# Nanobody variants against a Bacteroidota transcriptional regulator

A glycine in a short loop, flanked by helices rich in charged residues, marked the centre of the binding site. The target was a transcriptional regulator from unclassified Bacteroidota, possibly a single domain of it, and the binder was a 116-residue nanobody. No binding was measured, and all structures and outcomes were computed.

Target sequence: MEDTQQEVEFSGPYESAFDVLEDPDRTANLKVRSKLMRRLDDYLREEGLTQEEAADRLNVPQSRISFLVNGKISKFTIDYLLNMCTRAGIEVDVTFRGSRAADPPQ

Starting nanobody sequence: EVQLVESGGGLVQAGGSLGLSCSASGLIVSIYANGWYRQAPGKQREFVARIAERGKTNYADTVKGRFTISRDNAKNTVYLQMNSLKPEDTAVYYCSSNYRASTPYWGQGTLVTVSS

Predicted structure:
């Protein structure tokens, strides 16, 4: 079994897009975690590290590498992901769009 | 079902060159990261070279400029060209393949002996 395709980037199949849309704070948090996880996954693919090598490089347990590559977003906080980015030498910049009272934050 | 088979090892004089091959079956080398590691007697296995799925290469400092990793996607084979060999390069060389930072598959190894 090479890959499990039962879940999307959001937490488990019982959570819906409706739940995310009803909670703007949660939506914003999930978007940031998603971007950081995608960037870290790209880093791992670019480097070609094994699970053990990636865990050592990013100073995390091997299980966290597995969670990352399988998109287990609920296993990560933004803080945890930022620390992983720092250890990978990935600079994270934050930019803002103008205020839009009717729209959720990016 | 996955098999990685190294070949090309042997005895070579210091300063010489040797090419290693790793033939893969049960996986497609172009979508995997592929690496070479080596283990000298009494020592830990050490990283030698890697080519990531997207083509970036990395080398151990001890082999930089002397070794070149490459792959031939049509032959499903990974290569390690070793130039300017030193006695310190004597080791069993192992081919590896991993997908998205997984635990790698390993070959059985091929012995390289560099005589002074």
């Amino acid at each position: 079994m090479e890959d499990t395709q039962q879940e999307v980037e959001f937490s488990g199949p019982y959570e819906s897009a409706f739940d995310v849309l009803e909670d703007p704070d949660r939506t914003a948090n999930l978007k940031v975690r998603s971007k950081l996880m995608r960037r870290l996954d790209d880093y791992l693919r670019e480097e070609g590290l094994t699970q053990e090598e990636a865990a050592d490089r990013l100073n995390v347990p091997q299980s966290r590498i597995s969670f990352l590559v399988n998109g287990k977003i609920s296993k990560f906080t933004i803080d945890y992901l930022l620390n992983m980015c720092t250890r990978a030498g990935i600079e994270v910049d934050v930019t803002f769009r103008g205020s839009r009272a009717a729209d959720p934050p990016q | 079902e996955v098999q990685l088979v190294e070949s090309g090892g042997g005895l070579v004089q210091a300063g010489g060159s040797l090419g290693l091959s790793c033939s893969a079956s049960g996986l497609i080398v172009s979508i995997y990261a592929n690496g070479w590691y080596r283990q000298a007697p009494g020592k830990q296995r050490e990283f030698v070279a890697r080519i990531a799925e997207r083509g970036k290469t990395n080398y151990a400092d001890t082999v930089k400029g002397r070794f070149t990793i490459s792959r031939d996607n049509a032959k499903n084979t990974v290569y390690l060209q070793m130039n300017s060999l030193k006695p310190e390069d004597t080791a069993v060389y192992y081919c590896s393949s991993n997908y998205r930072a997984s635990t790698p598959y390993w070959g059985q190894g091929t012995l390289v002996t560099v005589s002074s």

Numbering runs sequentially along each chain and follows no antibody scheme. All mutations were in the binder, and each variant was compared with the parent sequence, the best design up to that point.

## The target's G48 loop and neighbouring helices

What A33S, E53F and N98Y were predicted to do to binding was weaken it greatly. In the starting binder, A33 lay against target G48, E53 formed a salt bridge with target R45, and N98 hydrogen-bonded to the backbone of target L49. The variant could not be placed reliably. Loss of the ion pair or crowding by tyrosine may have contributed.

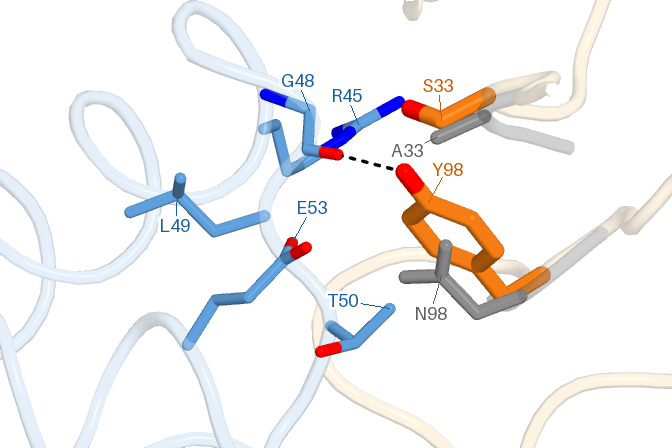
Binder N98Y and A33S near target G48, L49 and T50, with old side chains gray, new ones orange and target residues blue. Only one of the repeated predictions is pictured each time, with dashes for its possible hydrogen bonds; the text follows the consensus of the predictions, so the two can differ.

With S102G in CDR3, the binder was predicted to bind less avidly. Binder S102 had made a main-chain hydrogen bond with target Q51, which glycine could also make, yet no dependable binding mode emerged. The contacts did not explain this result.

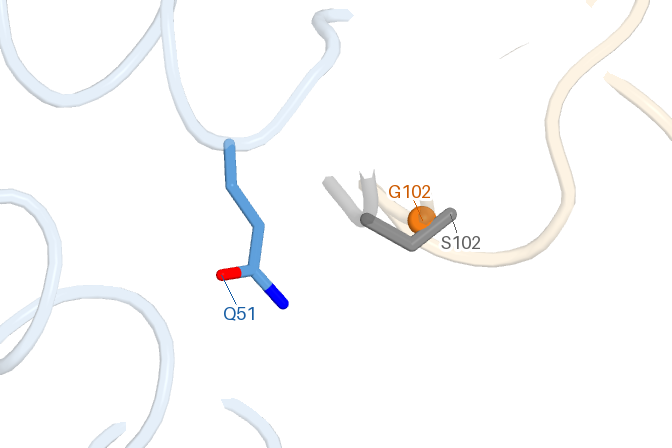
Binder S102G beside target Q51.

The combination of A33E, R50P and P104V gave a far looser predicted hold, with no well-defined complex. Binder R50, in CDR2, had hydrogen-bonded to the backbone of target E47 and formed a salt bridge with target E53, neither of which proline could reproduce. Glutamate also brought bulk and charge beside target G48, while valine replaced a proline that had rested on target T50.

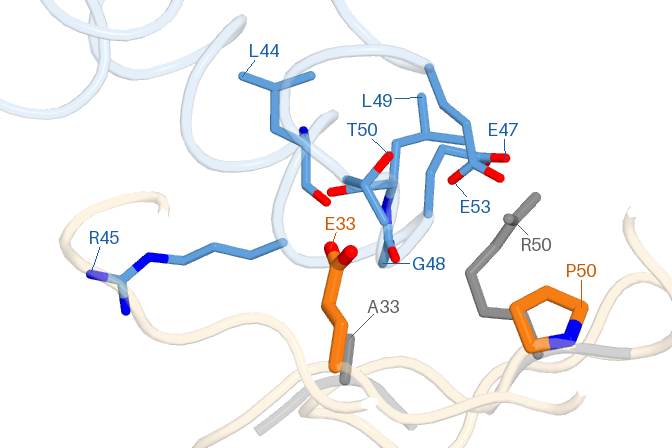
Binder R50P and A33E on the parent's pose, near target E47, G48 and E53.

Together, Y99K, R100N and S102I were predicted to destabilize the complex, and the binder's position became uncertain. Asparagine could not preserve the salt bridge from binder R100 to target D41 and was probably too short to cover target V69. Lysine replaced a tyrosine that had grazed the like-charged target R45, and isoleucine added bulk near target Q51.

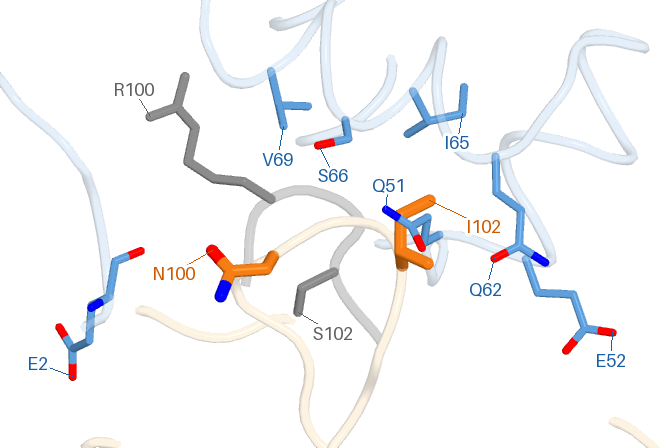
Binder R100N and S102I on the parent's pose, near target Q51, I65 and V69.

The variant carrying N58H, N98H and R100H was predicted to bind more tightly than the parent sequence. Binder N58 had only brushed target E47, whereas H58 lay against it and hydrogen-bonded to the backbone of target E46 and E47. Binder H98 extended the asparagine's backbone bonding from target L49 to G48 and T50 as well. Binder H100 exchanged the salt bridge with target D41 for hydrogen bonds to D41 and R45, removing an arginine from beside the positive R45.

Histidine's compact ring offers both polar nitrogens and a flat packing face, which plausibly suited this exposed backbone. The mutations were not tested separately, and all three entered the parent sequence.

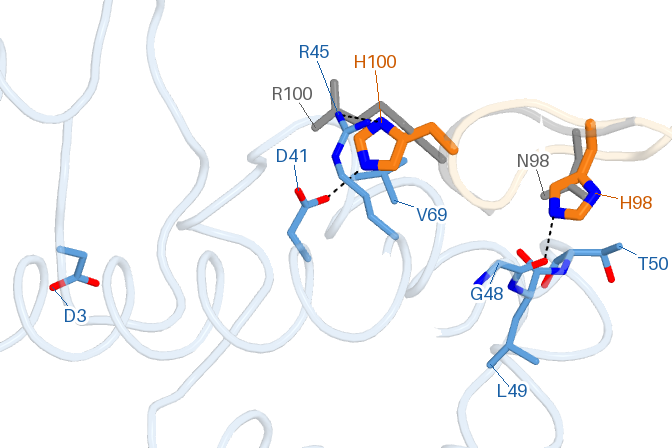
Binder R100H and N98H with target D41, R45, G48, L49 and T50.

## CDR2 and CDR3 along the charged helices

With R50W, the binder's predicted hold loosened sharply, and no credible arrangement was found. Binder R50 had by then hydrogen-bonded to the backbone of both target E47 and G48 while pairing with target E53. A rigid, neutral indole was unlikely to bridge these groups.

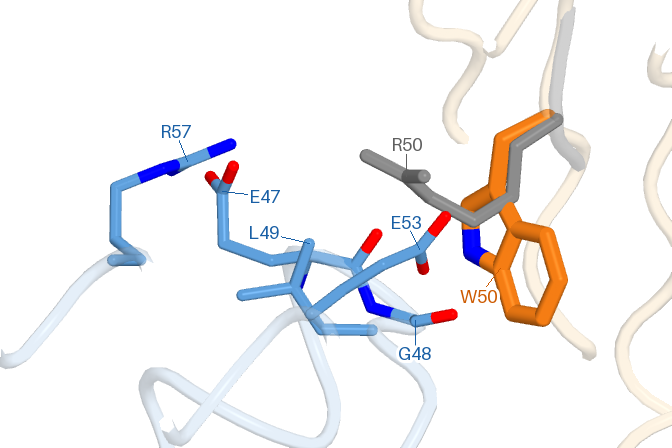
Binder R50W on the parent's pose, near target E47, G48 and E53.

R54D, H58Y and H100E together weakened predicted binding greatly, leaving the complex unresolved. Aspartate reversed the charge of binder R54, which had paired with target D42, and glutamate introduced an acid beside target D41. Repulsion was therefore plausible, although tyrosine may also have disrupted the backbone bonds made by binder H58.

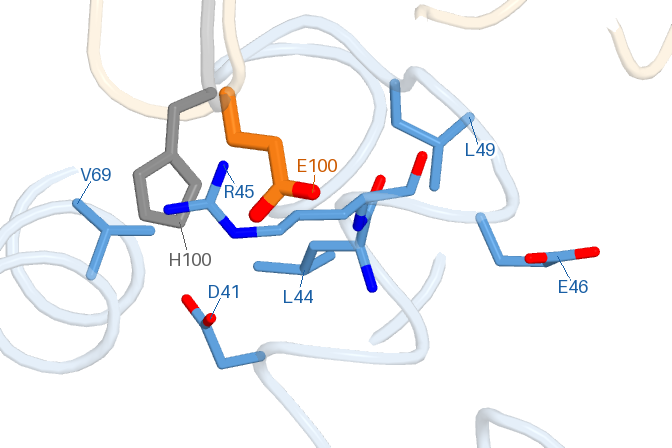
Binder H100E on the parent's pose, near target D41, R45 and V69.

With R54A, H58K and H100R, the binder was expected to bind far less avidly, and it could not be docked with confidence. The mutations removed the salt bridge to target D42, replaced the ring lying on target E47 with a flexible chain, and restored an arginine near target R45. Their separate effects were unknown.

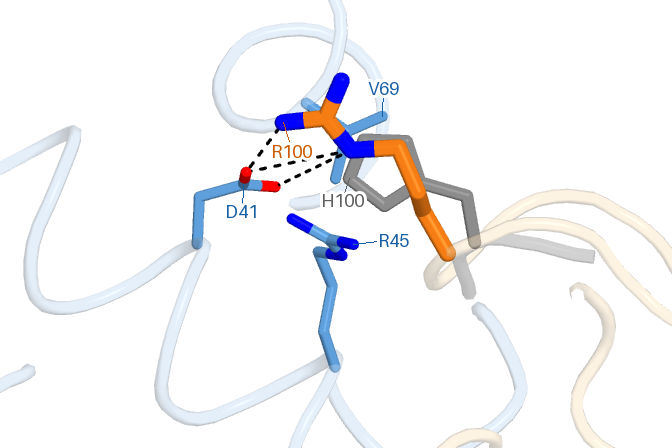
Binder H100R with target D41, R45 and V69.

## CDR1 and the CDR3 contacts with the target loop

For Y32N, R54A and S102G, the predicted effect was a tighter hold, and all three were carried forward. Binder position 32, in CDR1, made no lasting contact before or after. Alanine at 54 gave up the salt bridge to target D42 but removed a positive charge near target R45, while binder G102 retained the main-chain bond to target Q51. Binder H100 lost its hydrogen bond to R45 but, along with A101, packed against target L44.

Relief of repulsion and closer nonpolar packing may have helped. However, S102G had fared worse alone and R54A had appeared in a much poorer variant, so any benefit seemed to depend on context.

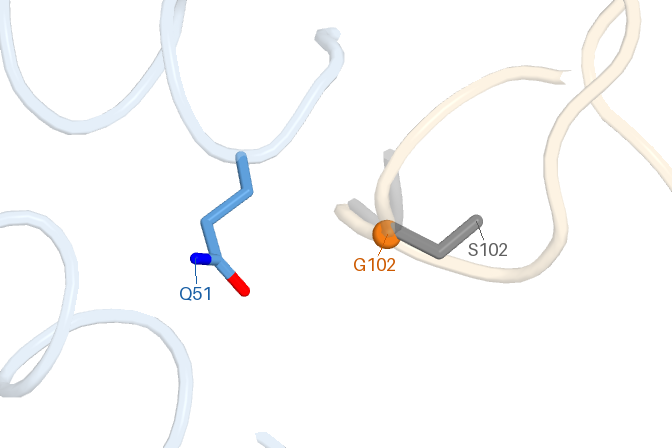
Binder S102G beside target Q51.

H98N, H100R and T103P were predicted to destabilize the complex severely. Binder N98 kept the backbone bond to target L49 but lost those to G48 and T50. Binder R100 regained its salt bridge to target D41, yet sat near the like-charged R45 and no longer covered L44. Binder P103 packed against target Q51, which threonine had scarcely reached. The losses were consistent with histidine fitting better at 98 and 100, although the proline could also have contributed.

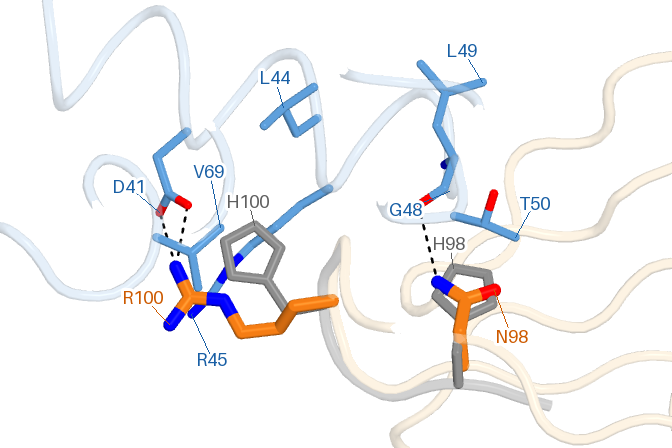
Binder H100R and H98N with target D41, L44, R45 and the G48–T50 loop.

Taken alone, the I28D variant was predicted to bind more tightly and became the parent sequence. Neither residue at this CDR1 position touched the target consistently, and packing of binder E53 on target R45 and of binder A101 on target L44 was lost. The contacts offered no explanation for the gain.

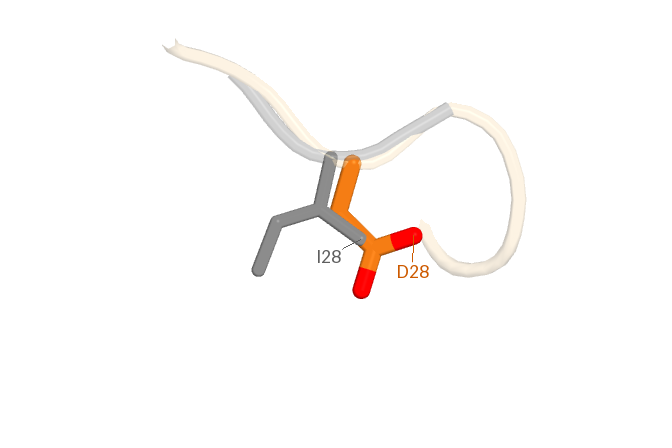
Binder I28D, with no target residue near enough to be drawn.

With H98T, Y99A and G102S, the modelled hold loosened. Binder T98 still touched target T50 but made none of the histidine's backbone hydrogen bonds, perhaps because it was too short. Alanine at 99 lost a marginal contact with target R45, and serine at 102 preserved the bond to target Q51. The salt bridge from binder R50 to target E53 also disappeared.

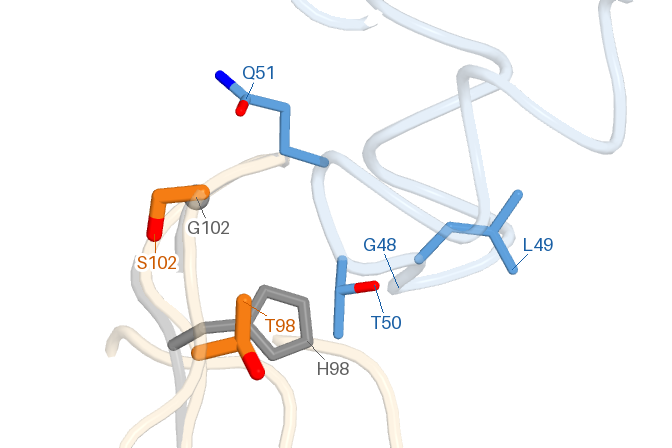
Binder H98T and G102S with target G48, L49, T50 and Q51.

## The target's E46–G48 backbone and E53

R50K, H98Y and T103S were predicted to weaken binding greatly and yielded no convincing complex. Lysine kept the charge of binder R50 but lacked its broad guanidinium group, which had linked target E47 and G48 to target E53. Tyrosine displaced the histidine bonded to the target loop, and serine altered a marginal contact with target Q51. Lysine could therefore not be blamed alone.

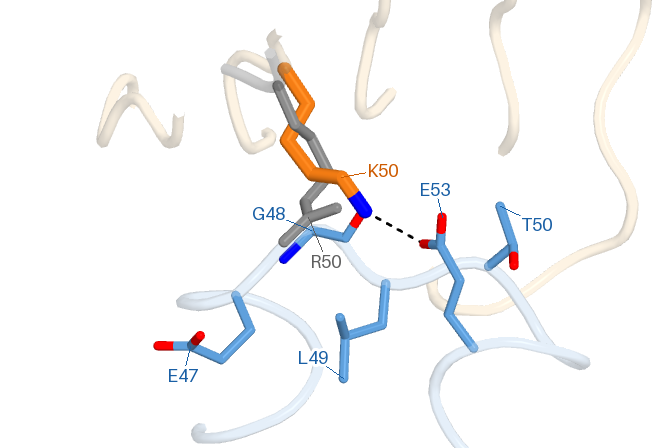
Binder R50K near target E47, G48 and E53.

With R50T, the binder was expected to bind much less avidly, and its placement was unreliable. Threonine was polar but uncharged, and probably too short to reach the target backbone and target E53 as arginine had.

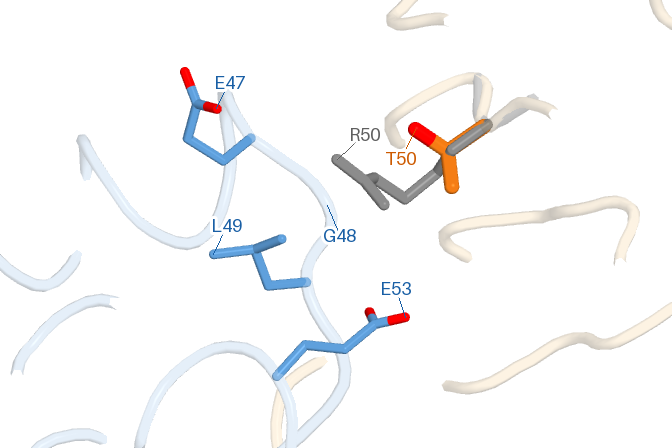
Binder R50T on the parent's pose, near target E47, G48 and E53.

R50I likewise gave a far looser predicted hold and no settled binding mode. Isoleucine offered neither hydrogen-bond donors nor charge, which suggested that nonpolar contact with target G48 could not replace the arginine's polar interactions.

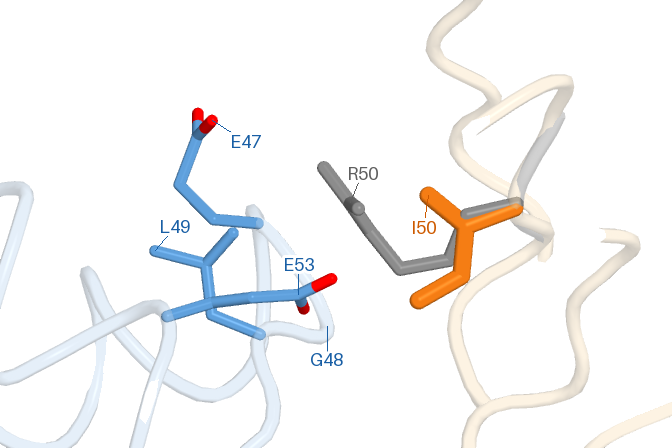
Binder R50I on the parent's pose, near target E47, G48 and E53.

K56H, H58R and H98M strongly destabilized the modelled complex, whose geometry could not be established. Binder K56 had formed a salt bridge with target E46, which a mostly neutral histidine was unlikely to maintain. Arginine changed the shape of the group bonded to the backbone of target E46 and E47, and methionine lacked the donors that binder H98 had offered the loop.

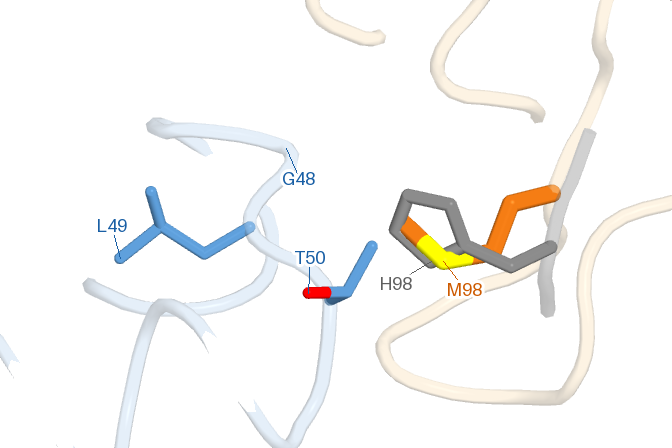
Binder H98M near target G48, L49 and T50.

## CDR3 against the target's D41, L44 and V69

The variant with Y99A, H100S and G102D was predicted to bind far less tightly. Binder S100 touched only target R45, losing the hydrogen bond to D41 and the packing on L44 and V69. Binder A99 made no persistent contact, and D102 kept the main-chain bond to target Q51. Binder A101 gained contacts with target L44 and L49, but binder H98 lost its backbone bonds to L49 and T50. A small residue at 100 may have left this surface underfilled.

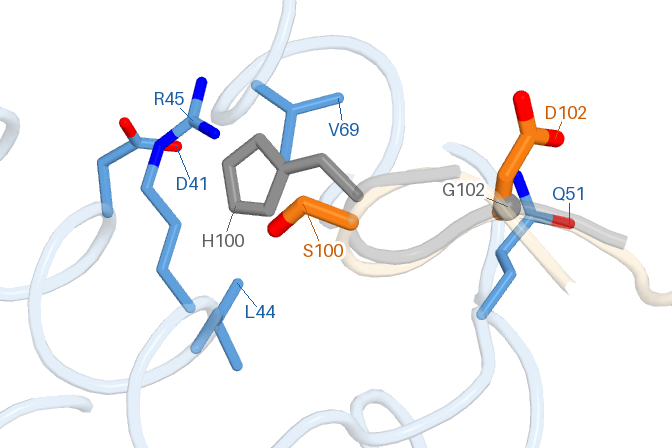
Binder H100S and G102D with target D41, L44, R45, Q51 and V69.

With R50K, H100I and A101P, the predicted hold loosened sharply, and no trustworthy complex was obtained. Lysine again replaced the bridging arginine, and isoleucine could not hydrogen-bond to target D41. Proline removed a backbone NH and restricted CDR3 where alanine had lightly touched target L44, Q51 and I65. Any of these could have mattered.

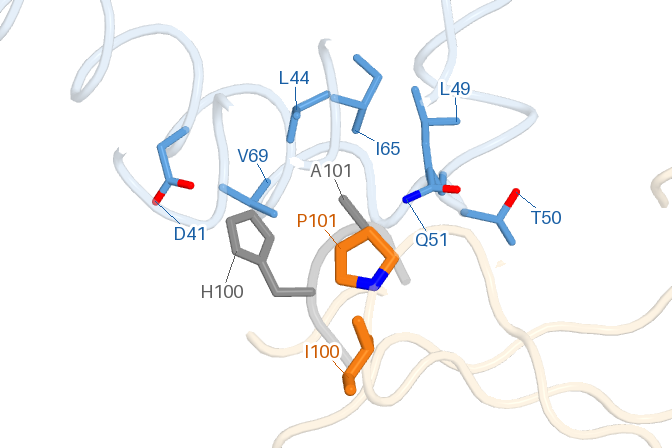
Binder A101P and H100I on the parent's pose, near target D41, L44, Q51, I65 and V69.

## The complex as a whole

The best design carried I28D, Y32N, R54A, N58H, N98H, R100H and S102G. Its predicted binding was far better than that of the starting nanobody, and its interface was modelled with confidence.

Final nanobody sequence: EVQLVESGGGLVQAGGSLGLSCSASGLDVSINANGWYRQAPGKQREFVARIAEAGKTHYADTVKGRFTISRDNAKNTVYLQMNSLKPEDTAVYYCSSHYHAGTPYWGQGTLVTVSS

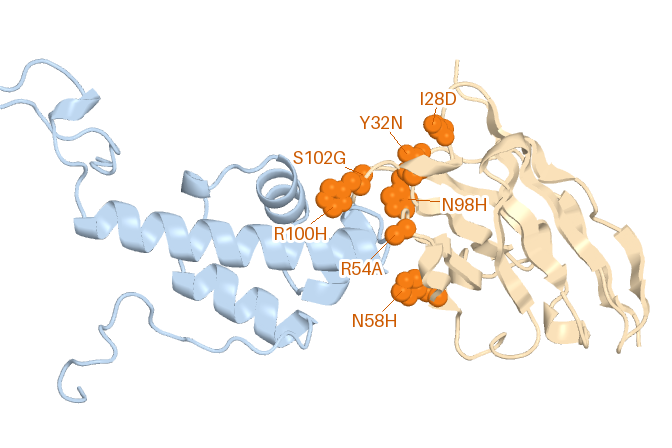
The final complex, with the target pale blue, the binder pale orange and side chains that differ from the start as orange spheres.

The predictions favored a binder that hydrogen-bonded to the target backbone from E46 to T50. The clearest requirement was arginine at binder position 50, bridging that backbone and target E53. Histidine was favored at binder positions 58 and 98 for backbone bonding, and at 100 for bonding to target D41 while covering L44 and V69, although this evidence came only from combined mutations.

Around this core, the favored design kept binder A33 against target G48, Y37 bonded to target E53, and P104 on target T50. Binder E53 and K56 paired with target R45 and E46, respectively, and the main chain at binder position 102 bonded to target Q51. Aspartate at binder position 28 helped without a visible contact.

The predictions argued most directly against bulky aromatic, short or nonpolar replacements of binder R50. More tentatively, they disfavored losing the backbone bonds at binder positions 58 and 98, and placing an acid, an arginine or a very small side chain at 100, where the target presented D41, R45 and nonpolar surface together.